Scientist: A phenylalanine sits in a loop near the N-terminus of our target, a GRAM domain-containing protein from a Thermoplasmata archaeon.

The target sequence is: MDEFVLWEGKANLKMGIVKIAGELTITNKKLSFKSLSKEIEIKMRDIIRVEIVKKIIKRIKIETANQQYLFFVPRPENVFSLIKNFAGKKEGL

The starting nanobody is: QVQLQESGGGLVQAGGSLRLSCAASGRTSSIYAMGWFRQAPGKEREFVAAIDWSDGRTYDADSVKGRFAISRDNAKNTVYLQMNSLKPEDTAVYYCAALLSFRYGGQLETLIYWGQGTQVTVSS

The predicted pose of the binder on its target:
């Protein structure tokens, strides 16, 4: 039992020029985005970088080794802080 | 609104044990979890362990699983971290955290309140 919920809410995922509306759940282990057409899971350990992208509407950019994701969420600074505190802890020095 | 007081850090030999304590005071009714994070020099703060305040379920980072045990005393609003089989890589400042949840119109959001930190040093 290694997982607890930090955040739940509506979110939009940007795919090219299209935004897909869905539900985002953030736990200590992962982000899970579910919509009618998409299910995406992003493990916290796979996140290399998280940042707020400040354009007309702020969005959260999440980078993994293979992909980037752009999420629109309410109060993005809080979401960013939650992800930052649990994302990517690589072993080794 | 929430104050956290940590204690129990110190210097310990590798293979040894320490027990950290953290007491919460103030407006504690919204706390849904308490836990521990740690930060080693030059590294980002990382999650260690947490305990759900309603049902007592525990959550551990992979790096400490089987070695650290989190527990609570609800009457005192206090969380404990029993650290066993300590390794030099466990050396860090350990921060207590209180996780407060807010539900609003189908949204769940968490705010984290932090303690001042307590140093744990594990010598080889």

How do they meet?

Colleague: Numbered sequentially along each chain, that residue is the target's Phe4, and the binder's Ala50, Tyr59 and Leu99 gather around it. The binder's CDR3 loop pairs with the target strand from Leu6 to Glu8 and reaches Arg75, while the framework rests against the target helix at Asn85 and Phe86. All structures and binding outcomes here are computed predictions, not measurements.

Scientist: What does the first round, Q107T/T110F in CDR3, do?

Colleague: It is computed to be strongly unfavorable, with no reliable placement on the target. The binder's Gln107 normally hydrogen-bonds to the backbone of target Lys10, and Thr110 fits against target Leu6 and Leu82. Phenylalanine may be too bulky there, though the changes aren't separated.

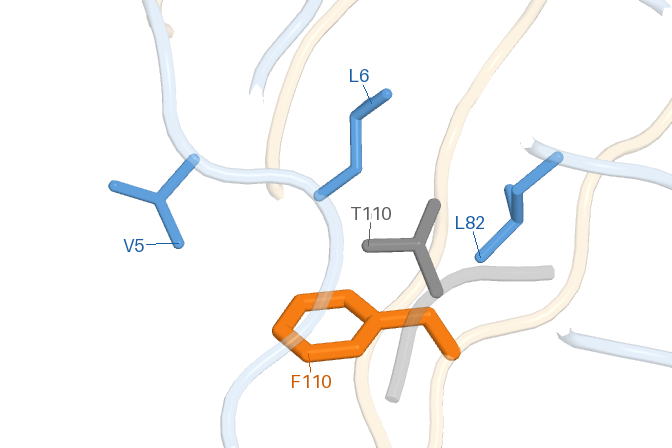
T110F overlaid on the earlier pose, with the old side chain gray, the new one orange, and target Val5, Leu6 and Leu82 blue. Dashes in these pictures mark polar contacts in a single prediction; a bond that most other predictions lack is treated as absent in the text.

Scientist: And D55G/E109D/I112L?

Colleague: That is computed to be neutral, so the starting design stays. CDR2 position 55 has no lasting contact either way. In CDR3, Asp109 keeps glutamate's salt bridge to target Arg75 and hydrogen-bonds to Trp7 instead of packing there, while Leu112 meets target Leu82 as isoleucine does. Gains and losses elsewhere may cancel.

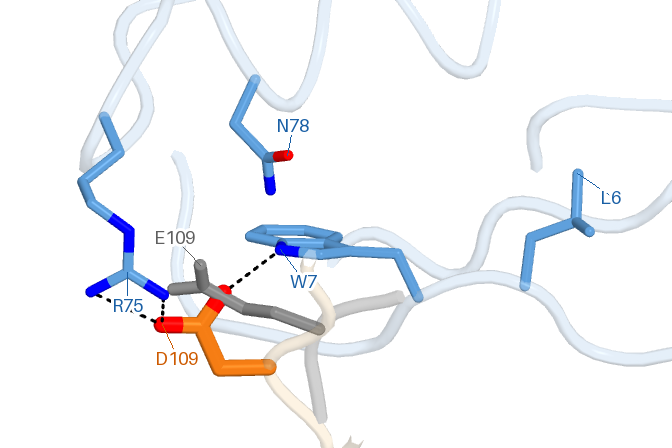
E109D beside target Trp7, Arg75 and Asn78.

Scientist: How about Y59F/E109Y?

Colleague: The pair is computed to be very unfavorable, leaving no dependable complex. The binder's Tyr59, lying along target Asp2, Glu3 and Phe4, loses its hydroxyl, and position 109 loses the charge that pairs with Arg75. The missing charge is a plausible cause.

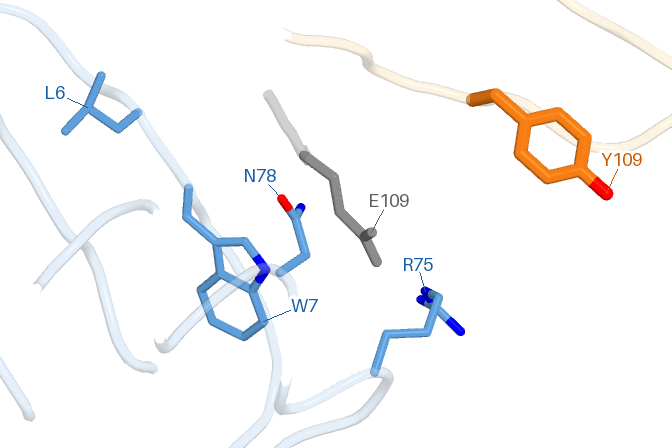
E109Y overlaid on the earlier pose near target Trp7 and Arg75.

Scientist: What about T110V alone?

Colleague: This is computed to be favorable and becomes the running best. Valine gives up threonine's extra hydrogen bond to target Leu6, but keeps the backbone bonds to Leu6 and Asn78 and the packing against Leu6 and Leu82. A methyl in place of a hydroxyl probably suits those leucines while preserving the branched shape. Nearby, binder Leu111 gains contact with Asn78, and Leu108 stops packing against target Glu8.

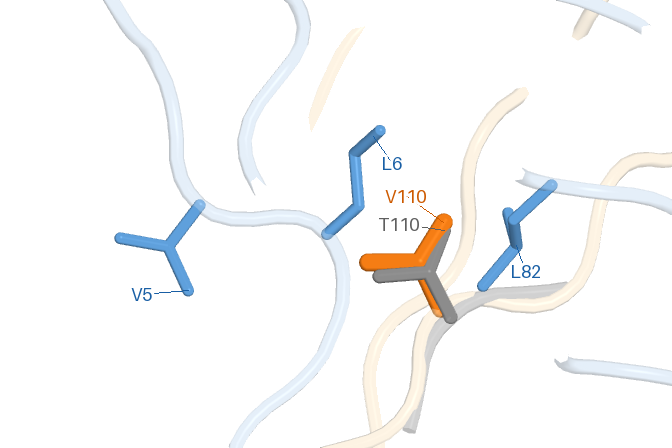
T110V beside target Val5, Leu6 and Leu82.

Scientist: With Val110 in place, what does E109D do?

Colleague: It is computed to be sharply unfavorable, and the binding geometry becomes uncertain. The binder's Glu109 lies against target Trp7 and pairs with Arg75. Aspartate is one carbon shorter, yet reaches Arg75 in round two, so the contacts don't explain this loss.

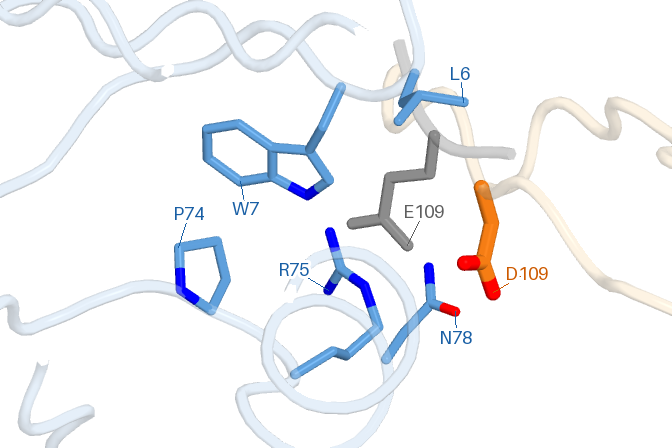
E109D overlaid on the earlier pose near target Trp7, Arg75 and Asn78.

Scientist: And Y59N/Y104L/I112V?

Colleague: That round is computed to be highly unfavorable, without a trustworthy arrangement. It shrinks binder Tyr59 on the target's Phe4 loop, CDR3's Tyr104 against target Arg75, and Ile112 against target Leu82. Reduced packing at any of them could be responsible.

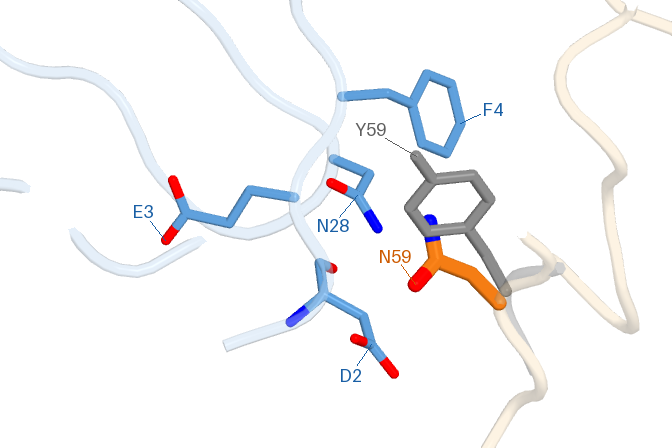
Y59N overlaid on the earlier pose near target Asp2, Glu3 and Phe4.

Scientist: What happens with V110A?

Colleague: The change is computed to be strongly unfavorable, and no clear binding mode emerges. Alanine can make the same backbone bonds as valine, so the likely problem is a side chain too small to span target Leu6 and Leu82.

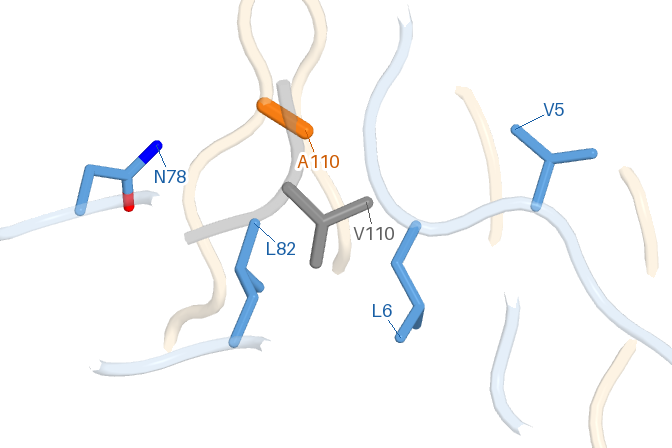
V110A beside target Leu6, Asn78 and Leu82.

Scientist: How does Y59Q/E109W fare?

Colleague: It is computed to be unfavorable by a wide margin, with the docking unresolved. Glutamine removes the binder's ring from the target's Phe4 loop, and tryptophan puts uncharged bulk where glutamate pairs with target Arg75. Either could hurt.

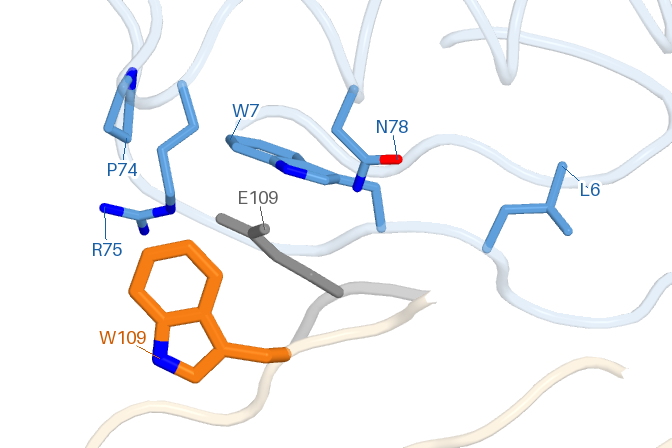
E109W overlaid on the earlier pose near target Trp7 and Arg75.

Scientist: And E109S?

Colleague: This too is computed to be very unfavorable, with no settled placement. Serine has neither glutamate's charge for target Arg75 nor its length for lying against Trp7. As a single change, it suggests that being small and polar isn't enough here.

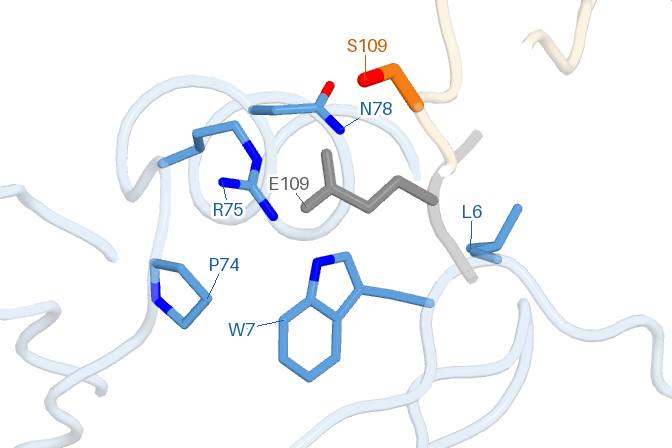
E109S overlaid on the earlier pose near target Trp7 and Arg75.

Scientist: What of E109N/V110S/I112L?

Colleague: Together they are computed to be heavily unfavorable, and the complex is uncertain. Asparagine removes the charge facing target Arg75, and serine puts a small polar group where valine meets target Leu6 and Leu82. Leu112 seems less suspect, since it keeps the Leu82 contact in round two.

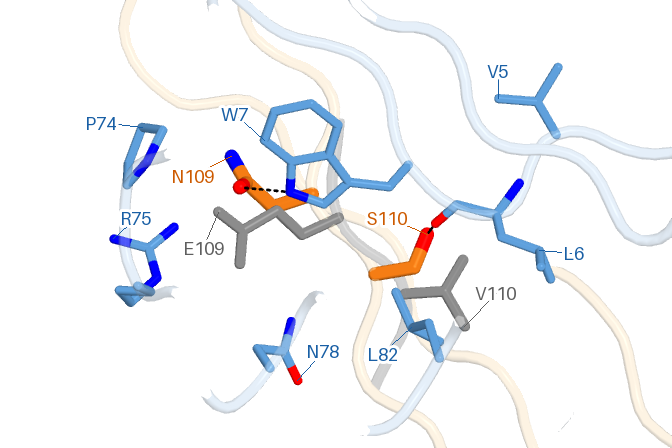
V110S and E109N beside target Leu6, Trp7, Arg75 and Leu82.

Scientist: What does Y104K/L108M/L111G do to CDR3?

Colleague: It is computed to be strongly unfavorable, with no reliable new contacts to inspect. Lysine brings a positive charge where tyrosine rests on target Arg75, methionine replaces the leucine against target Val5, and glycine removes the side chain touching target Asn78. Repulsion and a looser loop are both possible causes.

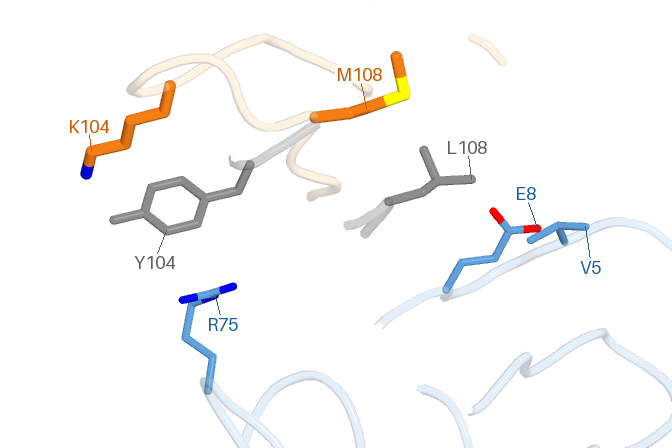
L108M and Y104K overlaid on the earlier pose near target Val5, Glu8 and Arg75.

Scientist: And Y32V/Q107D/E109I?

Colleague: That set is computed to be highly unfavorable, so the T110V design remains the running best. There, CDR1's Tyr32 hydrogen-bonds to the backbone of target Val5, Gln107 touches target Gly9, and Glu109 pairs with Arg75. The variant can't be placed with confidence, perhaps because valine and isoleucine side chains cannot supply those polar links.

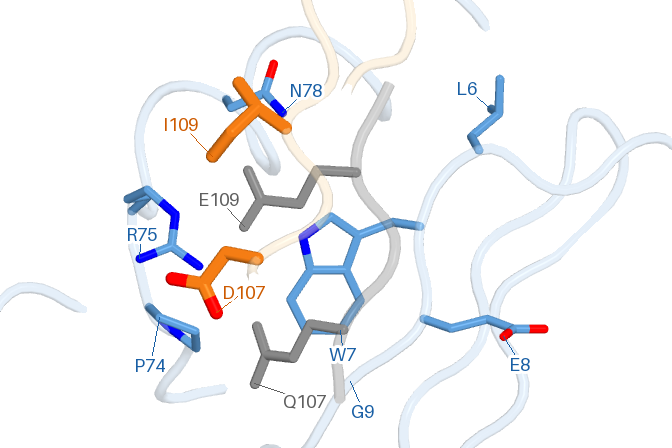
E109I and Q107D overlaid on the earlier pose near target Trp7, Gly9 and Arg75.

Scientist: How about L108F/E109D/L111T?

Colleague: This is computed to be favorable, and all three changes carry forward. Phe108 keeps leucine's contact with target Val5 and backbone bond to Glu8, and also reaches Leu6. Asp109 retains target Trp7 and Arg75 and adds a hydrogen bond to Asn78, which Thr111, unlike leucine, only grazes. Binder Arg57 gains a salt bridge to target Asp2, while Tyr104 leaves Arg75. Given round five, aspartate's effect seems to depend on its neighbors.

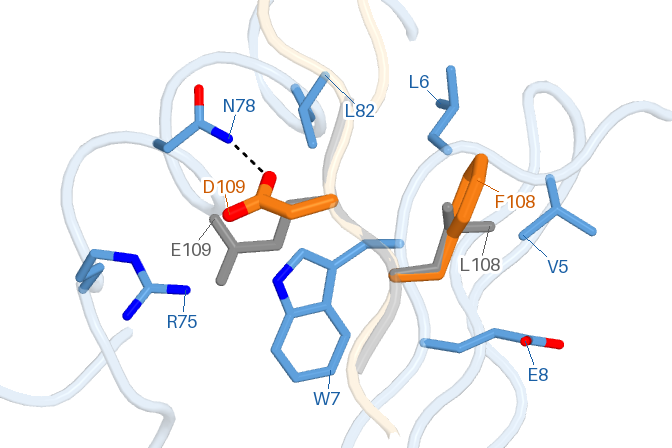
E109D and L108F beside target Val5, Leu6, Trp7, Arg75 and Asn78.

Scientist: From there, what about F108L/D109Y?

Colleague: The pair is computed to be very unfavorable and yields no convincing complex. It removes both the ring reaching target Leu6 and the carboxylate engaging Arg75 and Asn78. Leucine at 108 is tolerated earlier, which casts suspicion on the tyrosine.

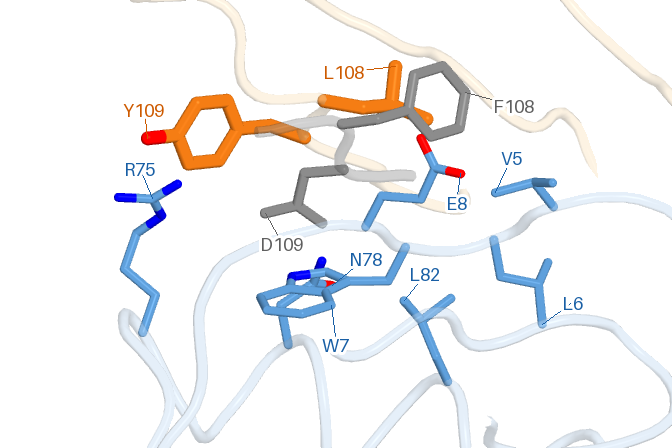
D109Y and F108L overlaid on the earlier pose near target Leu6, Arg75 and Asn78.

Scientist: And F102S?

Colleague: It is computed to be essentially neutral and isn't kept. Neither side chain at this CDR3 position touches the target consistently, which probably explains why so large a chemical change matters so little.

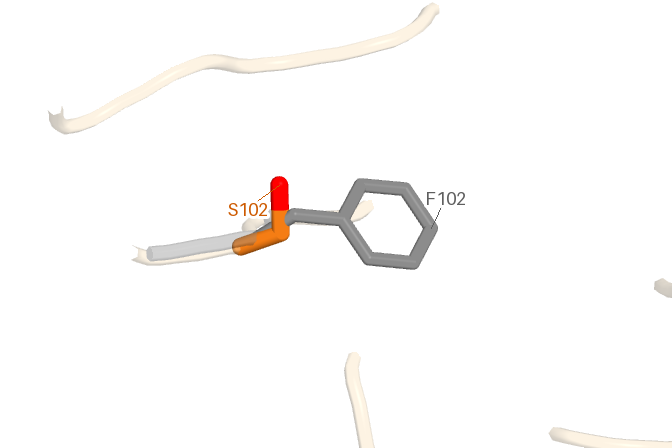
F102S, with no target residue close enough to draw.

Scientist: What does Y59L do in CDR2?

Colleague: This is also computed to be neutral, so Tyr59 stays. Leucine keeps target Asp2 and Phe4 but lets go of Glu3. Binder Ala33 and Asp52 now meet Phe4, and Arg57 trades its Asp2 salt bridge for a hydrogen bond to Glu3's backbone. An aromatic ring appears dispensable here.

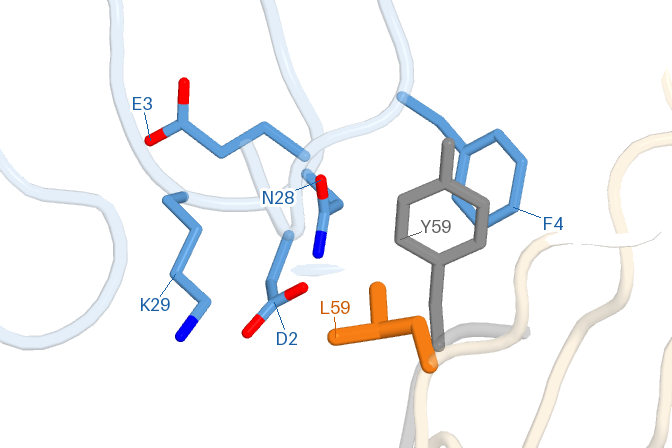
Y59L beside target Asp2, Glu3 and Phe4.

Scientist: How does A33L/L99F fare?

Colleague: It is computed to be favorable, giving a new running best. In CDR1, Leu33 reaches target Phe4, where alanine has no persistent contact. In CDR3, Leu99 touches Phe4, whereas Phe99 lies against target Leu6 and Phe86. The Arg57 salt bridge to Asp2 disappears, but together the larger side chains probably cover more hydrophobic surface. Neither can be credited alone.

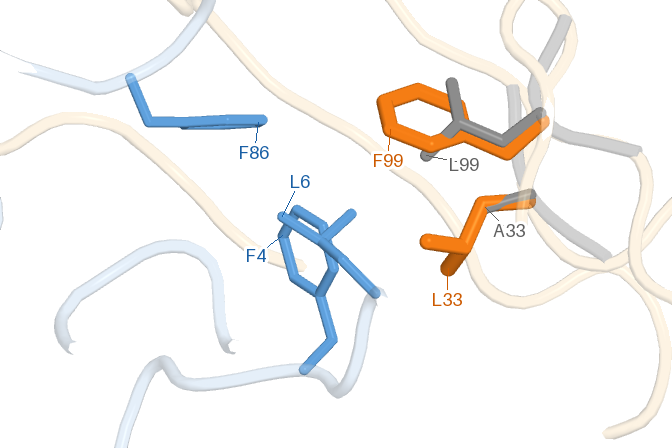
L99F and A33L beside target Phe4, Leu6 and Phe86.

Scientist: And F108R?

Colleague: That is computed to be sharply unfavorable, with no dependable placement. The binder's Phe108 covers target Val5 and Leu6, and those nonpolar residues presumably offer little to a charged arginine.

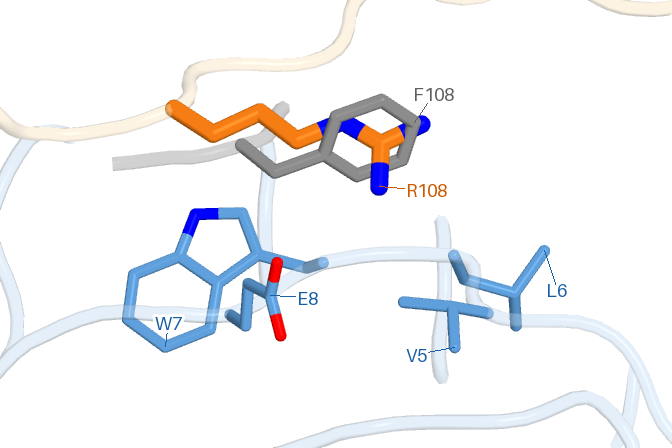
F108R beside target Val5, Leu6, Trp7 and Glu8.

Scientist: What does V110A do in this running best?

Colleague: Again it is computed to be strongly unfavorable. This time alanine keeps the backbone bonds to target Leu6 and Asn78 and still touches Leu6, but loses Leu82. That supports the inference that valine matters by bridging strand and helix.

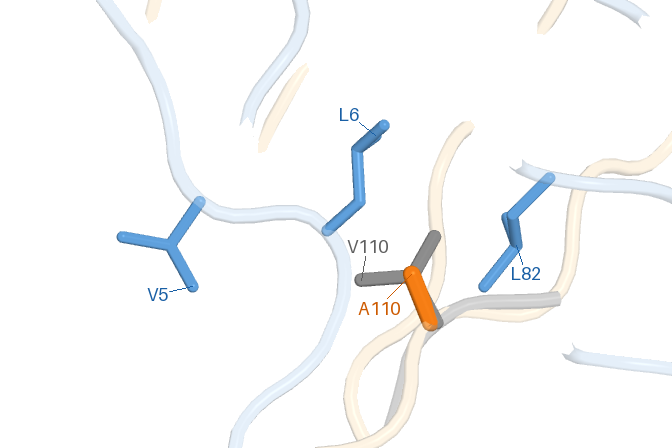
V110A beside target Val5, Leu6 and Leu82.

Scientist: Which design is best overall?

Colleague: The one carrying A33L/L99F/L108F/E109D/T110V/L111T. It is computed to be far more favorable than the start, with moderate confidence in the predicted interface.

Its sequence is: QVQLQESGGGLVQAGGSLRLSCAASGRTSSIYLMGWFRQAPGKEREFVAAIDWSDGRTYDADSVKGRFAISRDNAKNTVYLQMNSLKPEDTAVYYCAAFLSFRYGGQFDVTIYWGQGTQVTVSS

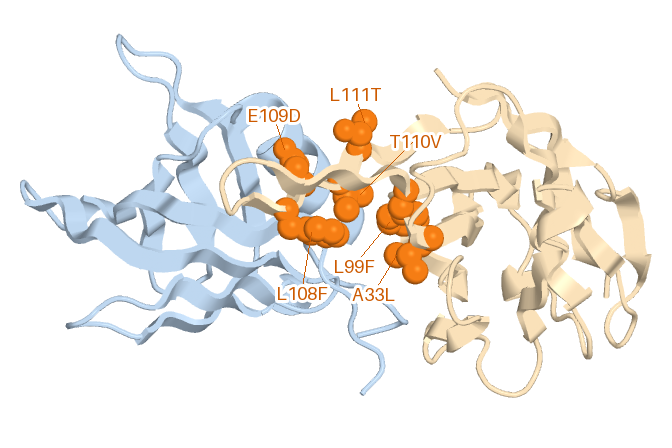
The whole final complex, with the target pale blue, the binder pale orange, and side chains that differ from the start as orange spheres.

Scientist: So what does this target want from a binder?

Colleague: The predictions favor a CDR3 whose backbone pairs with target Leu6 and Glu8, surrounded by well-fitted hydrophobic side chains. Binder Val110 between target Leu6 and Leu82 has the clearest support. Phe108 over target Val5 and Leu6, Leu33 on Phe4, and Phe99 against Leu6 and Phe86 are favored within their combinations. Position 109 prefers an acid facing target Arg75, with the choice of glutamate or aspartate apparently depending on its neighbors. Position 59 accepts tyrosine or leucine, and 102 tolerates serine.

The predictions argue against removing the charge at 109, putting arginine at 108, or shrinking Val110. Less directly, they also discourage a bulky ring at 110, where a compact, branched, nonpolar side chain fares best.